# Mutations in a minibinder designed against a DUF6894 protein

The target was a DUF6894 domain-containing protein from Rhizobium rosettiformans.

Target sequence: MFYFDIRTEVCTIPDVEGIFMPTADHAIREAQLAARDMVIEAIMRETAIDGTTIEVRDEAGNIVEAVPLTSVIKFGHPHSASGT

Starting binder sequence: SRGERIVRALEERLGRVISDFIETAERIEREAPEGEKARLYQEAHAVALGRLDQAAEDVIRENRAGSAMTGKIHAIKKRAKLLARAILLIELFN

Predicted structure:
């Protein structure tokens, strides 16, 4: 069982239901996909995303991964990066 | 493939639930008394969660989904529930 809490600057909204996933890596991938969906919605609503994180938590309550919404956005261009 | 058709049908149904929730949230923003908005957003969100559950159950039953496909359906539903939660947070903390 894994839980996907949403942390903002003002609160953390717990995932009370959870979902069974075979591995932590699977749960992390699903959190990344969910974060992408949230980024798309935030862009359409002109809402800031830099204070929001999905926290993947196991059944024991350990945070196995934190996925900031900003982490699923790719910035830059390979040619810009090669300038270093 | 049959799996791809099942997933596409699920995504279409879940997308309609999300779109209806967004429309309801937009109506609340325009028309509801300010002191009632938080309650109305939360009620609309609860309705959306129930509809997401029902859509997934309907797809599982209608297609007699095996265990692997059922797991995939539940994962896609979970992402839709997380998105609905994010939309609720945007409306509450605007």
């Amino acid at each position: 069982m894994f839980y996907f809490d949403i942390r903002t600057e003002v609160c953390t909204i717990p995932d009370v239901e959870g979902i069974f996933m075979p591995t932590a890596d699977h749960a992390i991938r699903e959190a990344q996909l969910a974060a992408r969906d949230m980024v798309i919605e935030a862009i359409m609503r002109e809402t800031a995303i830099d204070g929001t994180t999905i926290e993947v938590r196991d059944e024991a309550g350990n945070i196995v991964e934190a996925v900031p919404l900003t982490s699923v956005i790719k910035f830059g261009h390979p040619h810009s990066a090669s300038g270093t | 493939s049959r799996g791809e058709r099942i997933v596409r049908a699920l995504e279409e149904r879940l997308g309609r639930v999300i779109s209806d929730f967004i429309e309801t949230a937009e109506r609340i923003e325009r028309e509801a008394p300010e002191g009632e908005k938080a309650r109305l957003y939360q009620e609309a969100h609860a309705v959306a969660l129930g509809r997401l559950d029902q859509a997934a159950e309907d797809v599982i039953r209608e297609n007699r989904a095996g265990s692997a496909m059922t797991g995939k359906i539940h994962a896609i539903k979970k992402r839709a529930k997380l998105l609905a939660r994010a939309i609720l947070l945007i409306e509450l903390f605007n």

All structures and effects described here were predicted by computation, and none was measured in an experiment.

## L82I

The starting binder served as the first parent. Its Leu82, in helix 3, lay against Phe4 in a target strand and Ala34 in a target helix. Replacing it with isoleucine left predicted affinity about the same.

Ile82 kept both contacts, and binder Arg85 gained a hydrogen bond to the backbone of target Pro14. This hydrophobic site apparently accepted a differently branched side chain of equal size. The parent retained leucine.

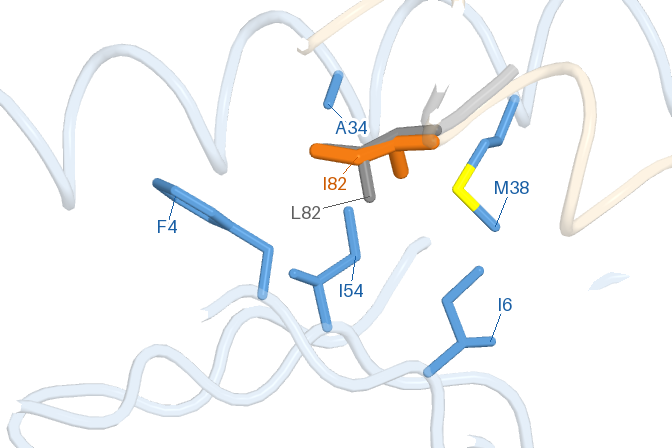
L82I, with the old side chain in gray, the new one in orange, and target Phe4, Ile6, Ala34, Met38 and Ile54 in blue. Dashes in these pictures mark polar contacts in a single prediction; the text counts only contacts that most of the models share.

## L83I

The same substitution was made at neighboring Leu83, which rested on Asp37, Met38 and Glu41 of the target helix. Predicted affinity was much lower than the parent's, and the mutation was dropped.

No reliable bound structure emerged. Isoleucine branches closer to the backbone than leucine does, which may have made it a poor fit where the two helices met.

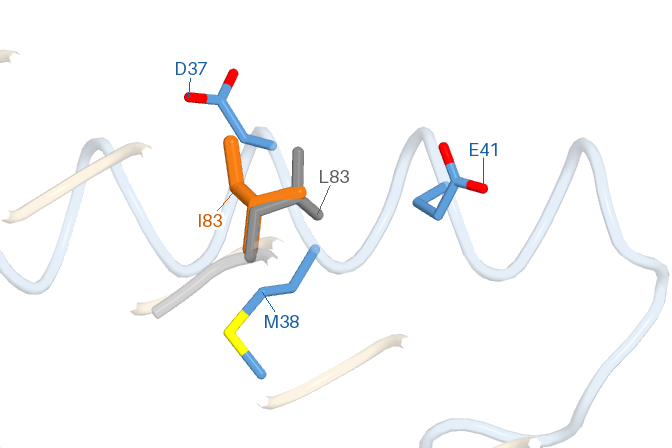
L83I beside target Asp37, Met38 and Glu41.

## L82F

Phenylalanine replaced binder Leu82, the residue touching target Phe4 and Ala34. This design had far lower predicted affinity and was set aside.

Its placement on the target was uncertain, so no new contacts could be assigned. Phenylalanine is also hydrophobic, but its rigid ring was probably too bulky for the space leucine occupied.

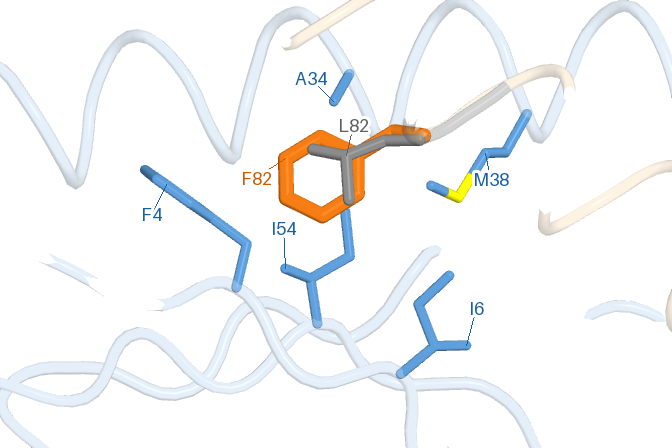
L82F laid onto the parent's pose, with target Phe4, Ile6, Ala34, Met38 and Ile54.

## L82W

The next design put tryptophan in place of Leu82, against target Phe4 and Ala34. Predicted affinity fell sharply, and leucine stayed.

The complex could not be modelled with confidence. A plausible explanation is that the large indole ring lacked room between the target's strand and helix.

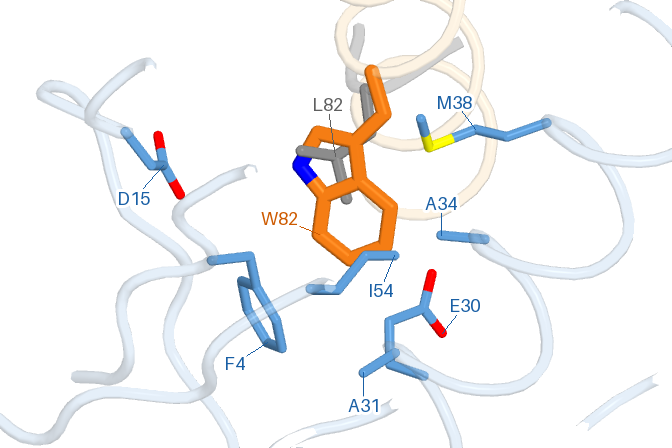
L82W among target residues including Phe4, Asp15, Glu30, Ala34 and Met38.

## R79Q

Binder Arg79, in helix 3, formed a salt bridge with target Glu30 and lay along Leu33 and Ala34. With glutamine in its place, predicted affinity was much lower, so arginine was kept.

The design had no well-defined binding mode. Being shorter and neutral, glutamine presumably could not both cover the hydrophobic residues and pair with the acidic one.

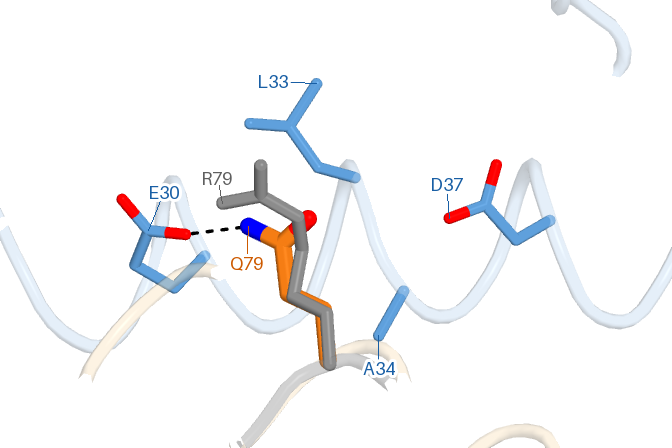
R79Q with target Glu30, Leu33, Ala34 and Asp37.

## R30E/S67P

Binder Arg30 in helix 1 became glutamate, and Ser67 in helix 3 became proline. Neither original residue made a persistent contact with the target. Predicted affinity was higher, and this design became the parent.

The new residues also lacked lasting target contacts, while binder Phe93 lost its contact with target Cys11. The interface therefore did not explain the gain. An effect on the binder's own fold or charge was possible, but neither mutation was tested alone.

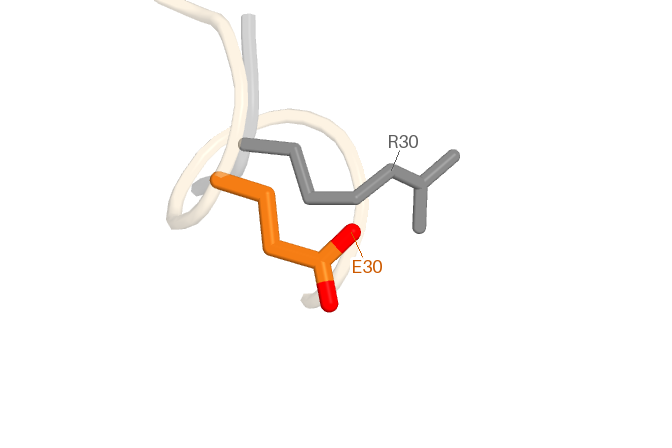
R30E on the binder, with no target residue close enough to be drawn.

## K78T/R79W

Threonine replaced Lys78 and tryptophan replaced Arg79 in helix 3. In the new parent, Lys78 formed salt bridges with Asp15 and Glu17 of a target loop and touched Ile19, while Arg79 engaged target Glu30, Leu33 and Ala34. Together the mutations lowered predicted affinity greatly and were not retained.

No dependable complex was obtained. Removing two positive charges that faced acidic residues may have contributed, as may the altered shapes, but the two mutations' effects could not be separated.

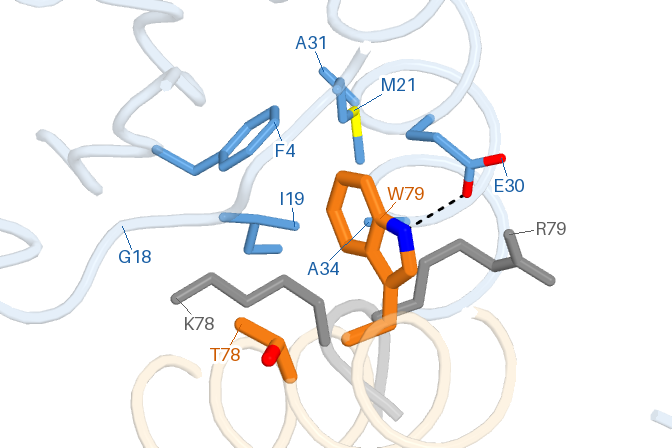
K78T/R79W near target residues including Phe4, Ile19, Met21, Glu30 and Ala34.

## K78V/L82V

Valine was introduced at both Lys78, which contacted target Asp15, Glu17 and Ile19, and Leu82, which in this parent touched target Phe4, Ile6 and Ala34. Predicted affinity was far below that of the parent, which was kept.

The bound arrangement was unresolved. Valine offers no polar group to the acidic loop and reaches less far than leucine into the hydrophobic site, so either mutation, or both, could have been responsible.

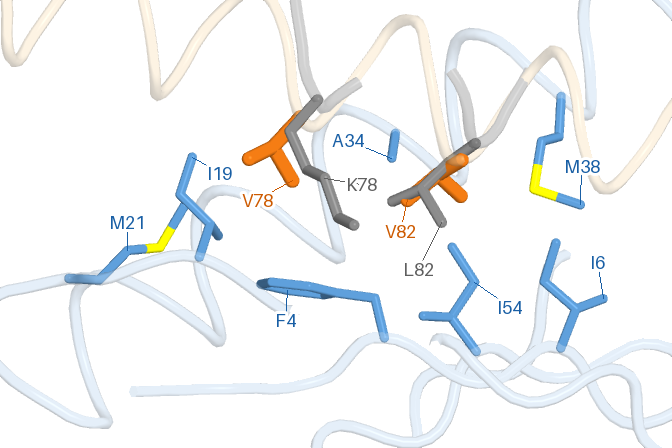
K78V/L82V with target residues including Phe4, Ile6, Ile19, Ala34 and Met38.

## R79V

Binder Arg79, the partner of target Glu30, Leu33 and Ala34, was changed to valine. The result was a much lower predicted affinity, and the parent stood.

Val79 had no assignable contacts because the binder's position was uncertain. A short hydrophobic side chain cannot form the salt bridge and probably covered less of the target helix.

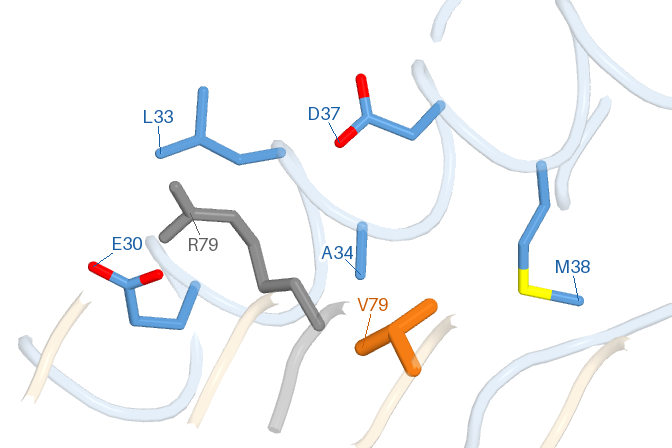
R79V facing target Glu30, Leu33, Ala34, Asp37 and Met38.

## L82Y

Tyrosine was substituted for Leu82, which sat against target Phe4, Ile6 and Ala34. Predicted affinity dropped steeply, and the design was discarded.

As with phenylalanine and tryptophan, no convincing bound structure was found. The agreement among these aromatic residues suggested a limit on size or shape, and tyrosine would also have brought a hydroxyl into nonpolar surroundings.

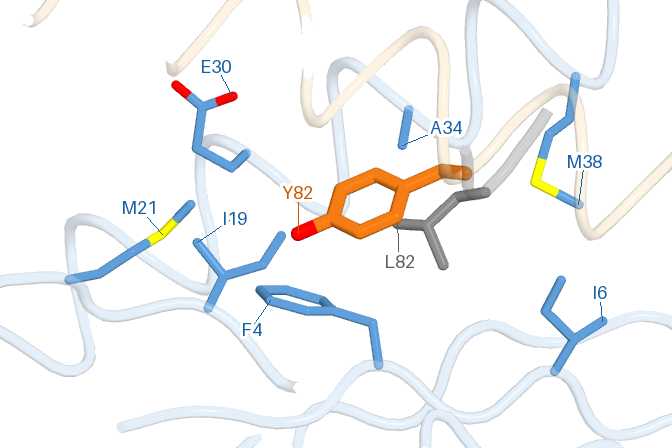
L82Y among target residues including Phe4, Ile6, Ile19, Ala34 and Met38.

## R79F

Phenylalanine took the place of Arg79, which bridged to target Glu30 and covered Leu33 and Ala34. Relative to the parent, predicted affinity was far lower, and arginine remained.

The binding geometry could not be established. Polar, small hydrophobic and aromatic replacements had now all fared poorly, suggesting that this position depended on arginine's combination of reach and positive charge.

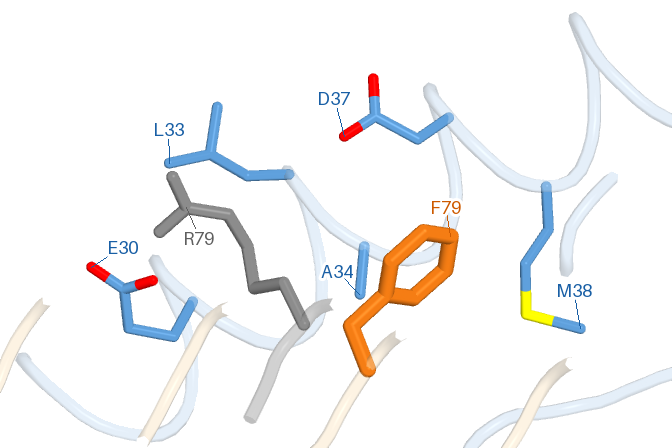
R79F alongside target Glu30, Leu33, Ala34, Asp37 and Met38.

## K78H

Binder Lys78, which paired with target Asp15 and Glu17 and leaned on Ile19, was mutated to histidine. Predicted affinity was essentially unchanged, and the parent kept lysine.

His78 formed a hydrogen bond to target Asp15 and contacted Phe4, Gly18 and Ile19, while binder Leu82 lost contact with target Ala34. The hydrogen bond and added packing may have offset the lost salt bridges, implying that a full positive charge was not essential here.

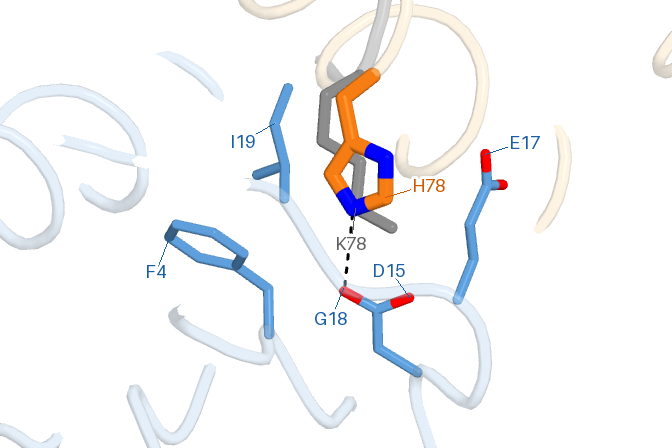
K78H with target Phe4, Asp15, Glu17, Gly18 and Ile19.

## R85T

Arg85 in helix 3 lay against target Ile6 and Ile13 without forming a salt bridge. Changing it to threonine gave much higher predicted affinity, and the mutation joined R30E/S67P in the parent.

Thr85 touched the same isoleucines, and binder Phe93 regained its contact with target Cys11. A compact, neutral side chain with a methyl group probably suited this hydrophobic patch better than a long, charged one, which is costly to immobilize and shield from water.

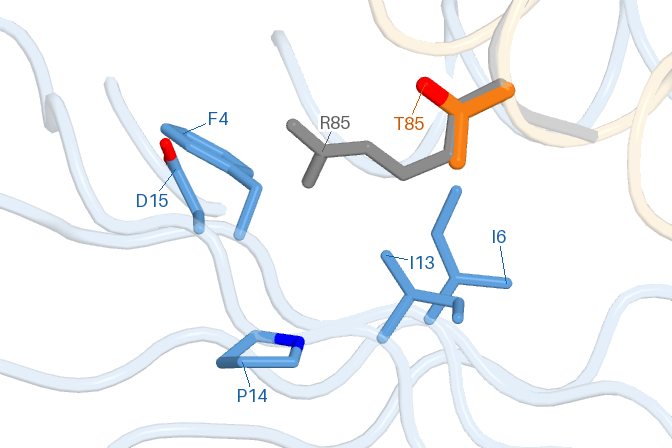
R85T near target Phe4, Ile6, Ile13, Pro14 and Asp15.

## L89Q

One helical turn further along, binder Leu89 also contacted target Ile6 and Ile13. Glutamine at this position lowered predicted affinity and was not carried forward.

Gln89 still touched Ile13 but no longer Ile6, and binder Leu82 lost its contact with target Ala34. The polar amide was likely a poorer match for the isoleucines than leucine had been.

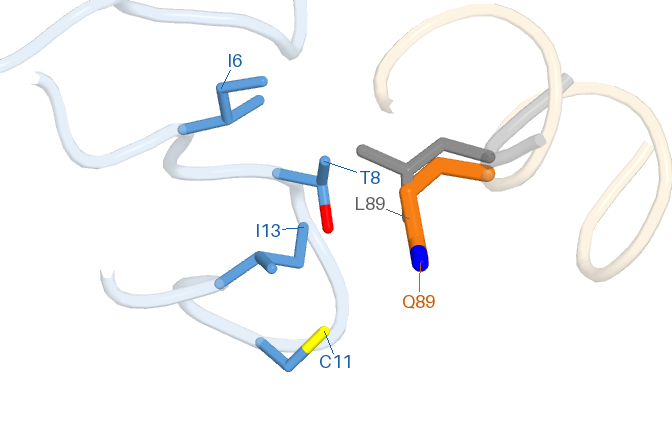
L89Q beside target Ile6, Thr8, Cys11 and Ile13.

## K78W

Tryptophan replaced Lys78, which in this parent formed a salt bridge with target Asp15 and touched Ile19. Predicted affinity was much lower, so lysine was retained.

Trp78 spread over target Phe4, Asp15, Glu17, Gly18 and Ile19, but made neither lysine's salt bridge nor histidine's hydrogen bond. Covering acidic groups without giving them a polar partner may have cost more than the broader packing returned.

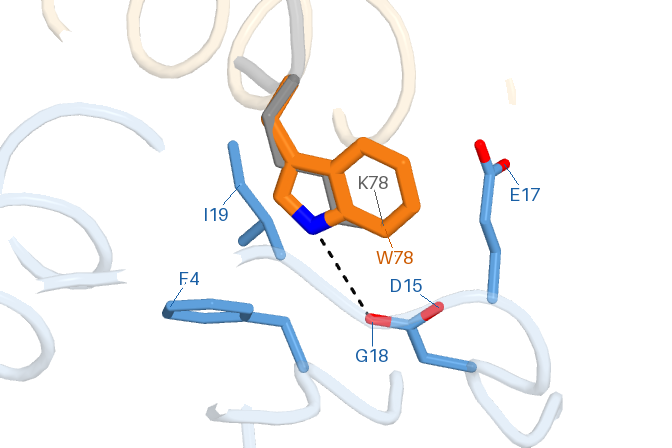
K78W with target Phe4, Asp15, Glu17, Gly18 and Ile19.

## A86F

Ala86 in helix 3, whose only target contact was Met38, was mutated to phenylalanine. Predicted affinity rose, and this design became the parent.

Phe86 kept the Met38 contact and extended to target Ala42, Thr52 and Leu69. The ring appeared to fill a largely hydrophobic space that alanine's methyl group could not reach.

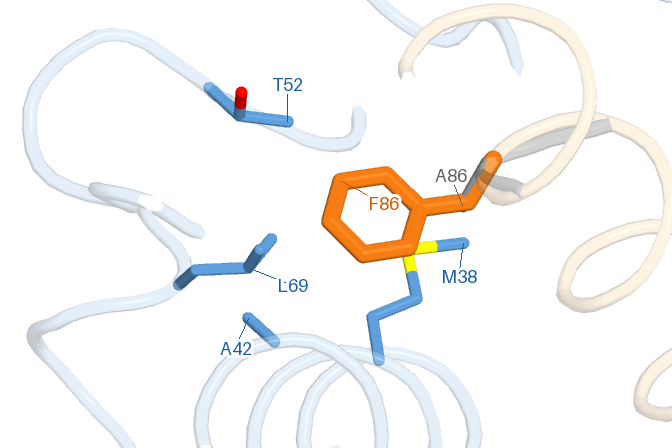
A86F among target Met38, Ala42, Thr52 and Leu69.

## G15D

Binder Gly15, in helix 1, had no sustained contact with the target. Substituting aspartate made no appreciable difference to predicted affinity, and glycine was kept.

The aspartate likewise found no stable partner on the target, consistent with a position outside the interface.

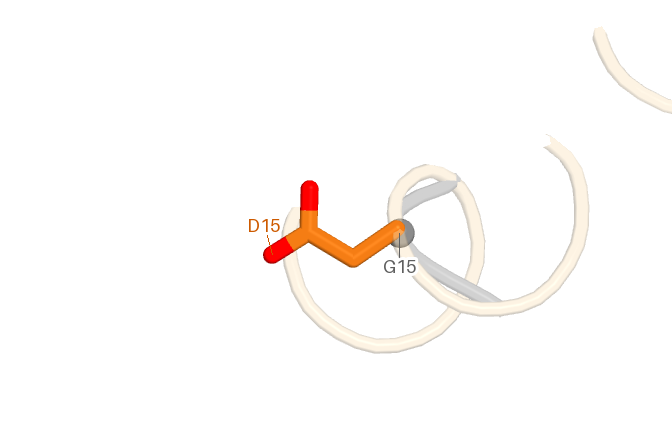
G15D on the binder, with no target residue near enough to be shown.

## K78N/L82A

Asparagine replaced Lys78, which contacted target Asp15 and Ile19, and alanine replaced Leu82, which contacted target Phe4, Ile6 and Ala34. The combination had far lower predicted affinity than the parent and was not adopted.

Asn78 retained only the Ile19 contact, and Ala82 merely grazed target Ile6 and Met38. Both the missing interaction with Asp15 and the underfilled hydrophobic site were plausible causes, although neither mutation was examined separately.

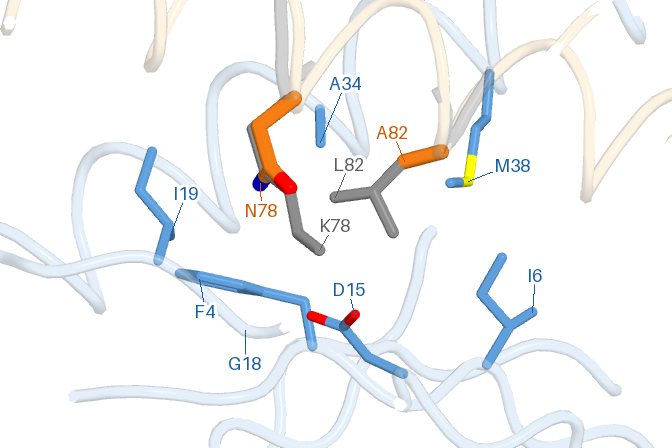
K78N/L82A with target residues including Phe4, Ile6, Asp15, Ile19, Ala34 and Met38.

## R30E/S67P/R85T/A86F

The best design overall carried R30E/S67P/R85T/A86F. Its predicted affinity was much higher than that of the starting binder, and its interface was modelled with confidence.

Final binder sequence: SRGERIVRALEERLGRVISDFIETAERIEEEAPEGEKARLYQEAHAVALGRLDQAAEDVIRENRAGPAMTGKIHAIKKRAKLLATFILLIELFN

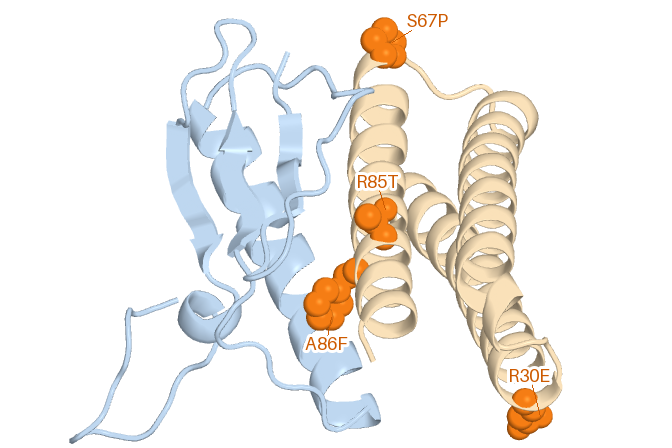
The final complex, with the target in pale blue, the binder in pale orange and the side chains that differ from the start as orange spheres.

The predictions favored an interface carried by binder helix 3, with a closely fitted hydrophobic center. Position 82 suited leucine or isoleucine against target Phe4 and Ala34, position 83 preferred leucine against the target helix, and position 86 had room for phenylalanine near target Met38 and Leu69. Over target Ile6 and Ile13, the preferred residues were a small, neutral threonine at 85 and leucine at 89. Binder Ile87, Ile90 and Phe93 extended the packing but were not varied.

Around this center, the predictions favored polar partners for the target's acidic residues: arginine at 79 for Glu30, and lysine or histidine at 78 for Asp15. Binder Lys81 paired with target Glu17, while binder Asp53 remained near that residue as an untested source of repulsion. Away from the interface, R30E/S67P was favored as a pair, for unclear reasons.

The predictions argued against aromatic residues at 82, isoleucine at 83, arginine at 85, glutamine at 89, tryptophan at 78 and neutral replacements for Arg79. Smaller residues at 82 were also disfavored, though they were tested only alongside mutations at 78.